# Side-chain edits in a minibinder against ribonuclease H

An aspartate projected from a loop at one end of the site on ribonuclease H, an enzyme that cleaves the RNA of RNA–DNA hybrids. Beside it ran a strand with backbone available for pairing with a 65-residue minibinder. All structures and binding effects described here were computed, and none has been tested by experiment.

Target sequence: MSKKEVIIYTDGACSGNPGAGGWAAIILFQDYRKDIYGREENTTNNKMELTAVINGLKALKFSCNINLYTDSLYIKHGITEWINKWKVNGWKTSNKKSVKNMELWKELDNVASQHEIDWKWVKAHSGNKYNEEADSLARKAIIDA

Starting binder: MSEEERKLPKIDASWKNEDGSITRILVSSKIPKPLKETDEMFKNFKDEIKERYKKDDATIEIIEE

This is the structural model for those sequences.
């Protein structure tokens, strides 16, 4: 039985660094759409971008084939450059300090490992409808929550 | 009679987590559905909130369109 095909768009936003933050994931499957989003106090943009991806992936009931879209350079660099080195070196920087947001990165790695993910790095303001909607949801969560 | 009505269903829930953060979920369909089928989506969504998100002992507000 083949895996389900899912599309996910994520974004995070924060009113300061630190400040009130919002995160959003838009999940598309067949003719259904699930928007999951939330608000956190005293957080950062990078934490919200991580939280959006984590919560988008955790919303899936089964292992899926996923096209995951984000315009986050932080997520891009972590996934493509940093995380495999961190897993080998015990999650330390070159100065032997714990990497920033280590617990969120560990959680992302854990939930991502349950799926087949094709990461789609999009350019901010590229006109993609769902990327713009995810941004809007993340910003709205800061205000309405 | 009203079961012939076709709408784009929207079903949501929100709750406050133990750490003070807030989560909201909105489920919808791209294809208009009869009201009867929307009721089934609502029932399945309530089961998901209870079983996956373990919100048995927290207040959950579900806002229907």

The binder's second strand lay along target residues R33 to R39, and its first helix reached target Y32, K34 and K61. Each trial edited the parent sequence, meaning the best binder so far, and was compared with it.

## Trial 1. Positions 25, 30 and 53

I25→V + K30→N + Y53→F was predicted to be very harmful. The binder shifted: its shorter V25 met target W23 instead of K34 and I36, and its loop residue 30 moved from target D31 to R33. Binder F53 lost the tyrosine's faint helix contacts. No single edit could be blamed.

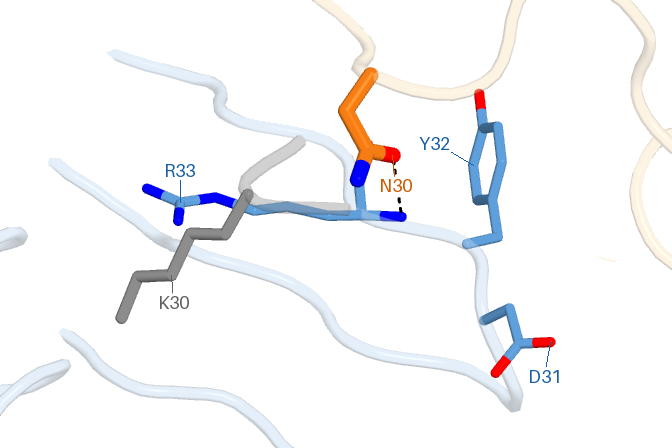
K30→N near target D31, Y32 and R33, with the old binder overlaid on the new pose, the old side chain gray, the new orange and target residues blue. Only one of the repeated predictions is pictured each time, with dashes for its possible hydrogen bonds; the discussion ignores those that don't recur across predictions.

## Trial 2. Position 24

R24→W was predicted to impair binding severely, leaving no reliable pose. The strand arginine had paired with the backbone of target Y37, packed against that residue and made a further hydrogen bond to it. A rigid, uncharged indole may have fitted poorly there.

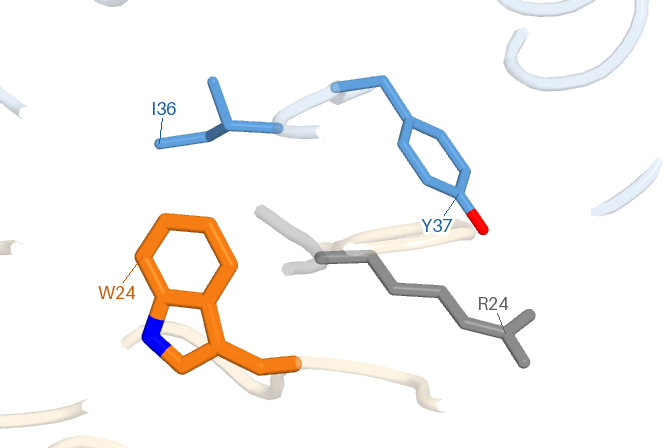
R24→W beside target I36 and Y37, overlaid on the parent's pose.

## Trial 3. Position 27

With V27→E, the design was expected to be a much weaker binder and could not be placed with confidence. The strand valine had rested against target K34. Although glutamate can pair with lysine, this position probably favored nonpolar contact with the lysine's hydrocarbon stem.

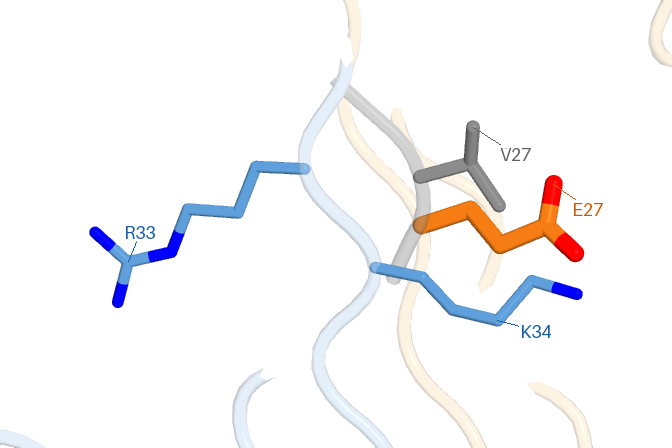
V27→E beside target R33 and K34, overlaid on the parent's pose.

## Trial 4. Positions 26 and 31

L26→I + I31→K was predicted to improve binding, and both edits entered the parent sequence. Binder I26 kept the backbone bond to target D35, and its β-branched side chain plausibly suited the strand. In the loop, binder K31 still touched target D31, now with a complementary charge, and binder K33 gained packing there. The improvement came despite binder T23 losing target I36 and binder R24 losing its extra hydrogen bond to target Y37.

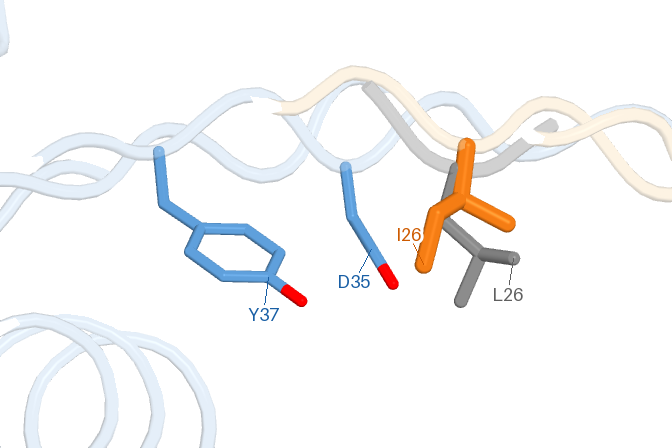
L26→I beside target D35 and Y37.

## Trial 5. Positions 25 and 53

A large loss of binding was predicted for I25→L + Y53→N. In an altered pose, binder L25 retained target K34 but lost I36, while binder N53 gave up light contacts with target I36, K58 and A59. Isoleucine's shape may have mattered, although the helix edit could equally have been responsible.

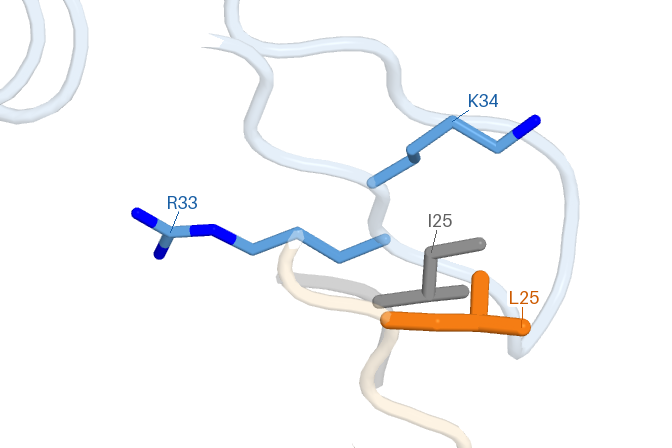
I25→L near target R33 and K34, with the old binder overlaid on the new pose.

## Trial 6. Positions 21, 31 and 52

S21→K + K31→N + R52→A was predicted to be strongly harmful, and no dependable complex emerged. Binder S21 had touched target E40, and binder K31 target D31. From the helix, binder R52 had bonded to the backbone of target L60 and packed against K61, both beyond an alanine's likely reach.

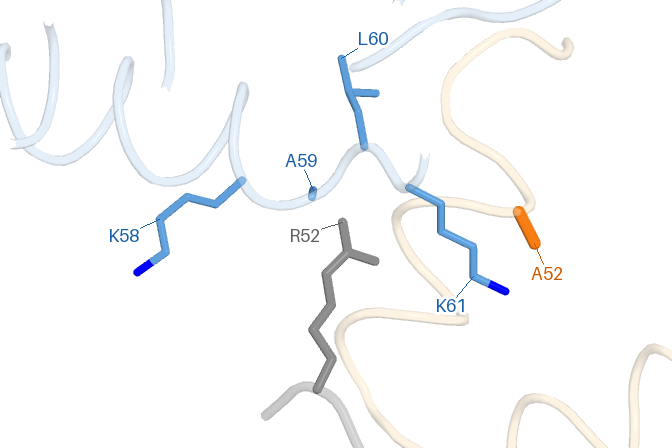
R52→A near target K58, A59, L60 and K61, overlaid on the parent's pose.

## Trial 7. Positions 26 and 37

I26→F + E37→P was expected to give a far weaker binder. Its placement was uncertain. Binder I26 had paired with target D35, and binder E37 had hydrogen-bonded to target Y32. Proline could not supply that bond and may have distorted the helix, while phenylalanine may have crowded the strand.

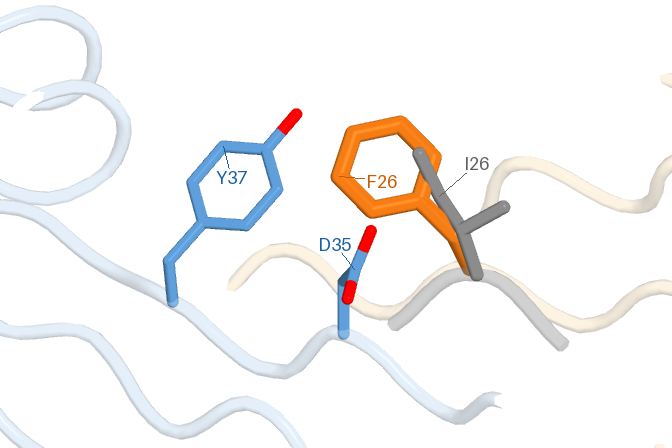
I26→F beside target D35 and Y37, overlaid on the parent's pose.

## Trial 8. Positions 23, 31 and 33

T23→N + K31→F + K33→L was predicted to impair binding greatly, with no convincing pose. Binder T23 had packed against target W23. Both loop lysines had touched target D31, with binder K33 forming a salt bridge, so nonpolar replacements plausibly left that aspartate without a charged partner.

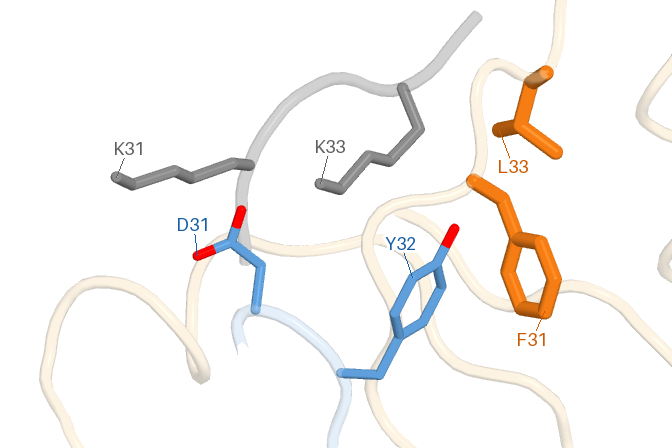
K33→L and K31→F near target D31 and Y32, overlaid on the parent's pose.

## Trial 9. Positions 22, 24 and 27

A much weaker binder was expected from I22→K + R24→F + V27→I. These strand positions had packed against target A145, Y37 and K34, respectively, but the variant found no trustworthy arrangement. The result was consistent with position 24 disfavoring aromatic rings, without isolating that edit.

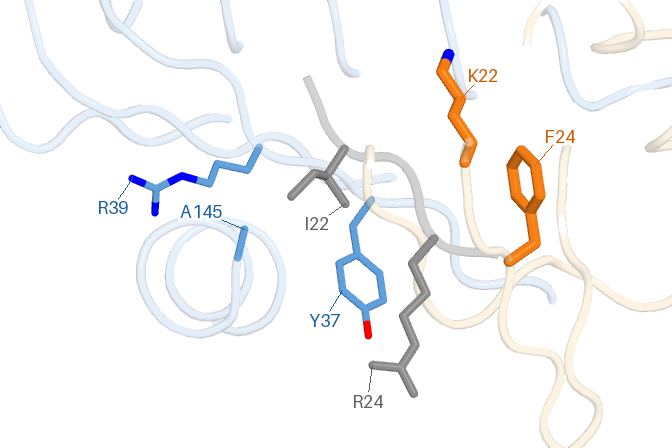
R24→F and I22→K near target Y37, R39 and A145, overlaid on the parent's pose.

## Trial 10. Positions 23 and 33

T23→S + K33→D was predicted to be harmful. The pose changed, and binder S23 bonded to target E40 instead of packing against W23. Binder D33 lost the lysine's contact with target Y32 and its salt bridge to D31, perhaps through repulsion between the two aspartates.

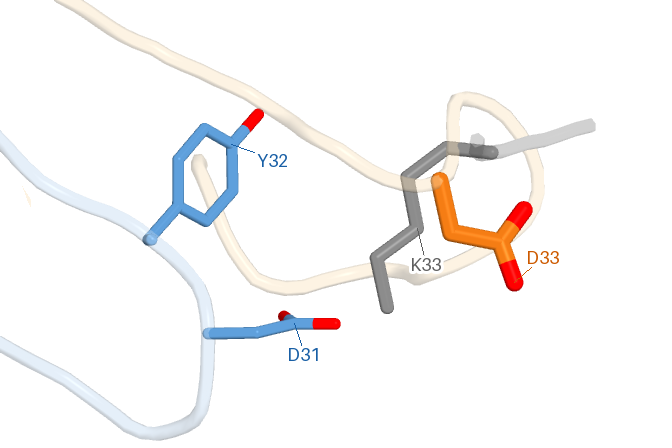
K33→D near target D31 and Y32.

## Trial 11. Position 24

R24→W, now in the updated parent sequence, was again predicted to be very harmful and gave no reliable pose. This parent already lacked the extra hydrogen bond to target Y37, so losing that bond could not explain the result. Tryptophan's bulk or lack of charge seemed likelier causes.

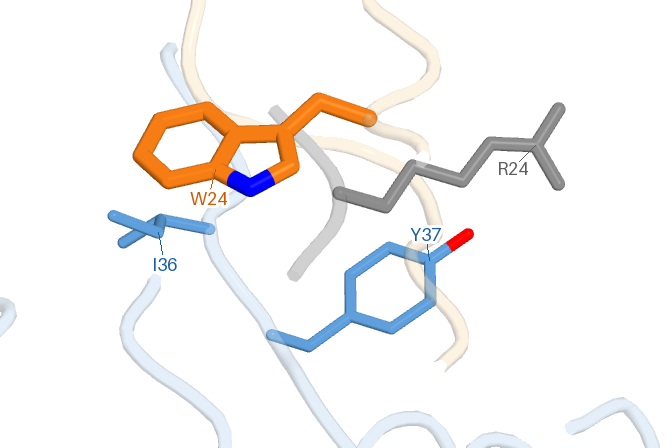
R24→W beside target I36 and Y37, overlaid on the parent's pose.

## Trial 12. Positions 22 and 29

I22→L + S29→N was predicted to impair binding sharply. Binder residue 22 exchanged its backbone pairing with target R39 and packing against A145 for a backbone bond to E41, suggesting a slipped strand. Binder N29 stayed against target Y32 and added hydrogen bonds to Y32 and K34, which evidently did not compensate.

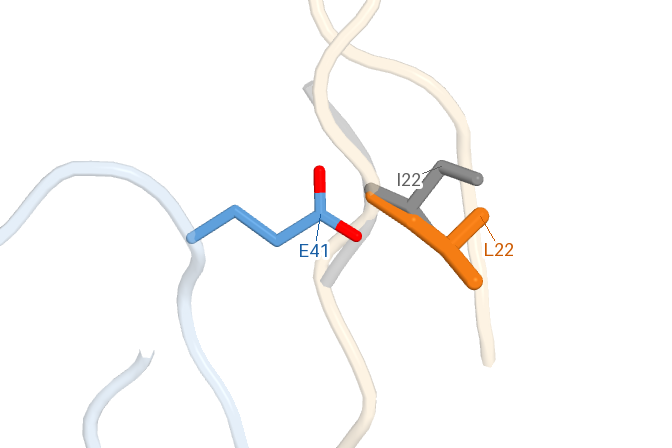
I22→L near target E41, with the old binder overlaid on the new pose.

## Trial 13. Positions 25, 31 and 53

The I25→K + K31→N + Y53→W variant was expected to be a far weaker binder. In its new pose, binder K25 touched the like-charged target K34 but not I36, binder N31 left target D31, and binder W53 only grazed target K34 and K61. Every replacement of binder I25 had lost target I36, though each accompanied an edit at position 53.

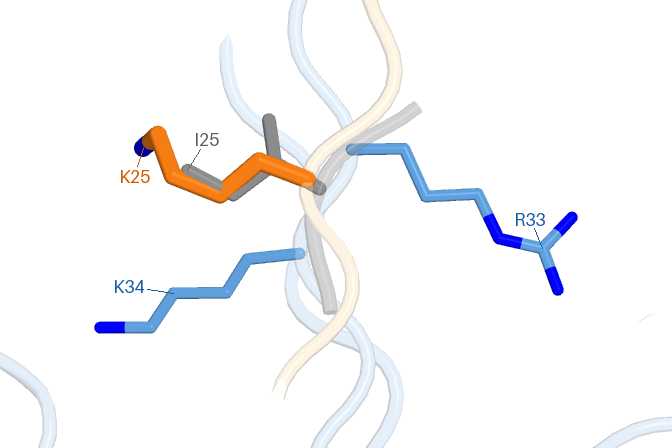
I25→K near target R33 and K34, with the old binder overlaid on the new pose.

## Trial 14. Positions 30, 45 and 54

K30→N + F45→L + K54→G was predicted to be helpful, and all three edits were carried forward. Binder N30 kept the backbone bond to target D31 and packed against it. Binder S29 gained a hydrogen bond to that aspartate and binder T23 regained target I36, while binder K33 lost some packing. Helix position 45 and loop position 54 made no lasting target contact, so any contribution was presumably indirect. Asparagine at position 30, also present in trial 1, was thus not harmful in every context.

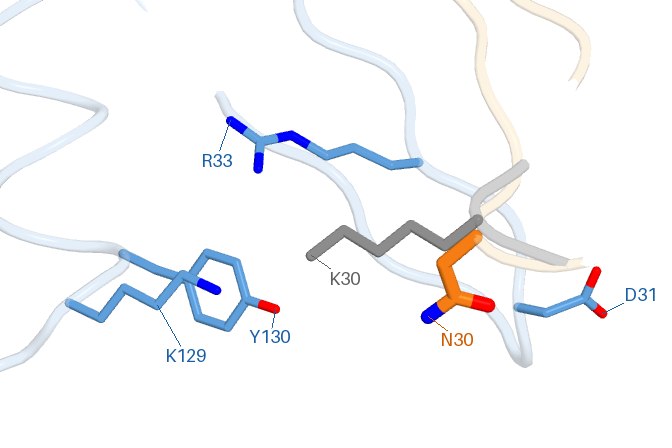
K30→N with target D31, R33, K129 and Y130.

## Trial 15. Positions 27, 28 and 37

V27→A + S28→L + E37→H was predicted to be highly harmful. Binder residue 27 moved from target K34 to Y32, and binder residue 28 paired with target D31 instead of R33, suggesting a two-residue slip in register. Binder H37 lost the glutamate's hydrogen bond to target Y32.

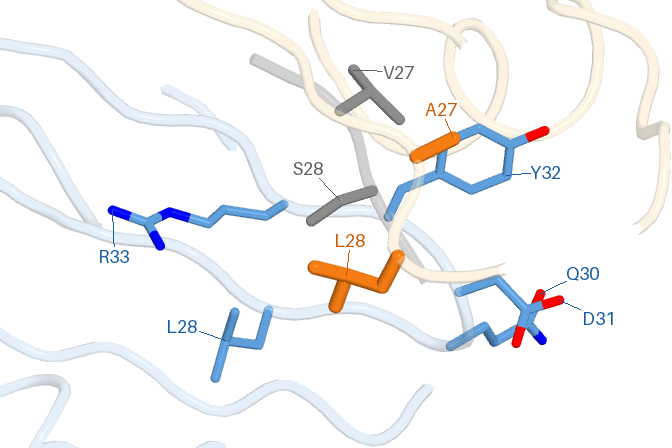
S28→L and V27→A near target D31, Y32 and R33, with the old binder overlaid on the new pose.

## Trial 16. Position 62

I62→V was predicted to improve binding and was retained. Neither side chain at this position in the binder's third strand made steady target contact, so the contacts did not explain the gain.

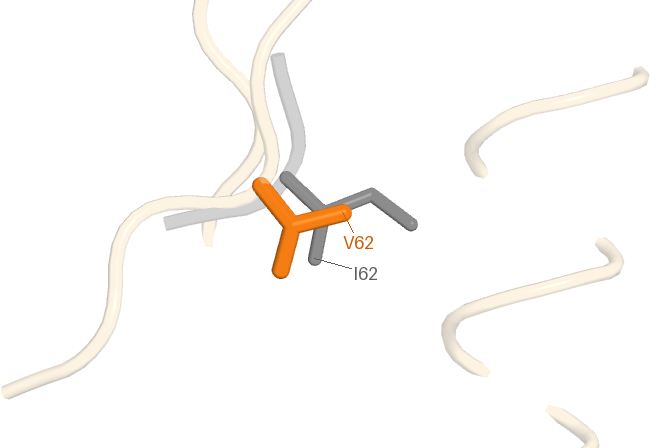
I62→V, with no target residue close enough to be drawn.

## What the predictions favored

The best design combined L26→I + K30→N + I31→K + F45→L + K54→G + I62→V. It had a confidently modeled interface and was expected to be a much stronger binder than the starting design.

Final binder: MSEEERKLPKIDASWKNEDGSITRIIVSSNKPKPLKETDEMFKNLKDEIKERYGKDDATIEVIEE

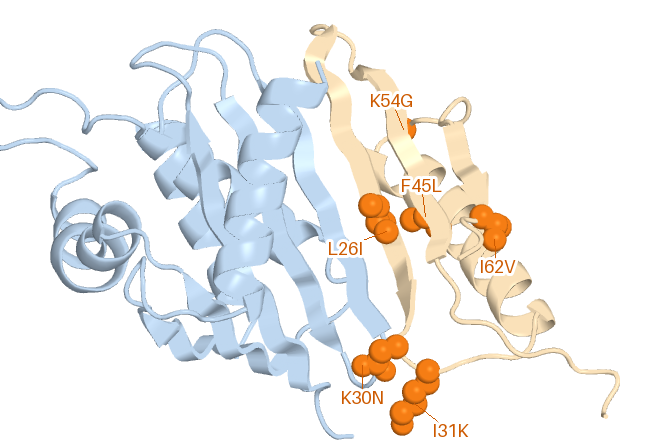
The final complex, with the target pale blue, the binder pale orange and side chains that differ from the start as orange spheres.

The predictions favored a strand held in register, with binder positions 22, 24, 26, 28 and 30 pairing with the backbone of target R39, Y37, D35, R33 and D31. Along it, they favored β-branched side chains: binder I22 against target A145, I26 against Y37, and T23, I25 and V27 across W23, I36 and K34. Binder position 24 suited arginine, which in the final model lay against target Y37 and formed a salt bridge with D144.

Around target D31 and Y32, the favored binder residues were small and polar at positions 29 and 30, and lysine at 31 and 33. From the helix, binder E37 and M41 met target Y32, E48 paired with K34, and R52 bonded to the backbone of K58 and L60.

The clearest edits to avoid were tryptophan at binder position 24 and glutamate at 27, each tested alone. Combined edits argued more tentatively against replacing binder I25 or stripping positive charge from the loop facing target D31.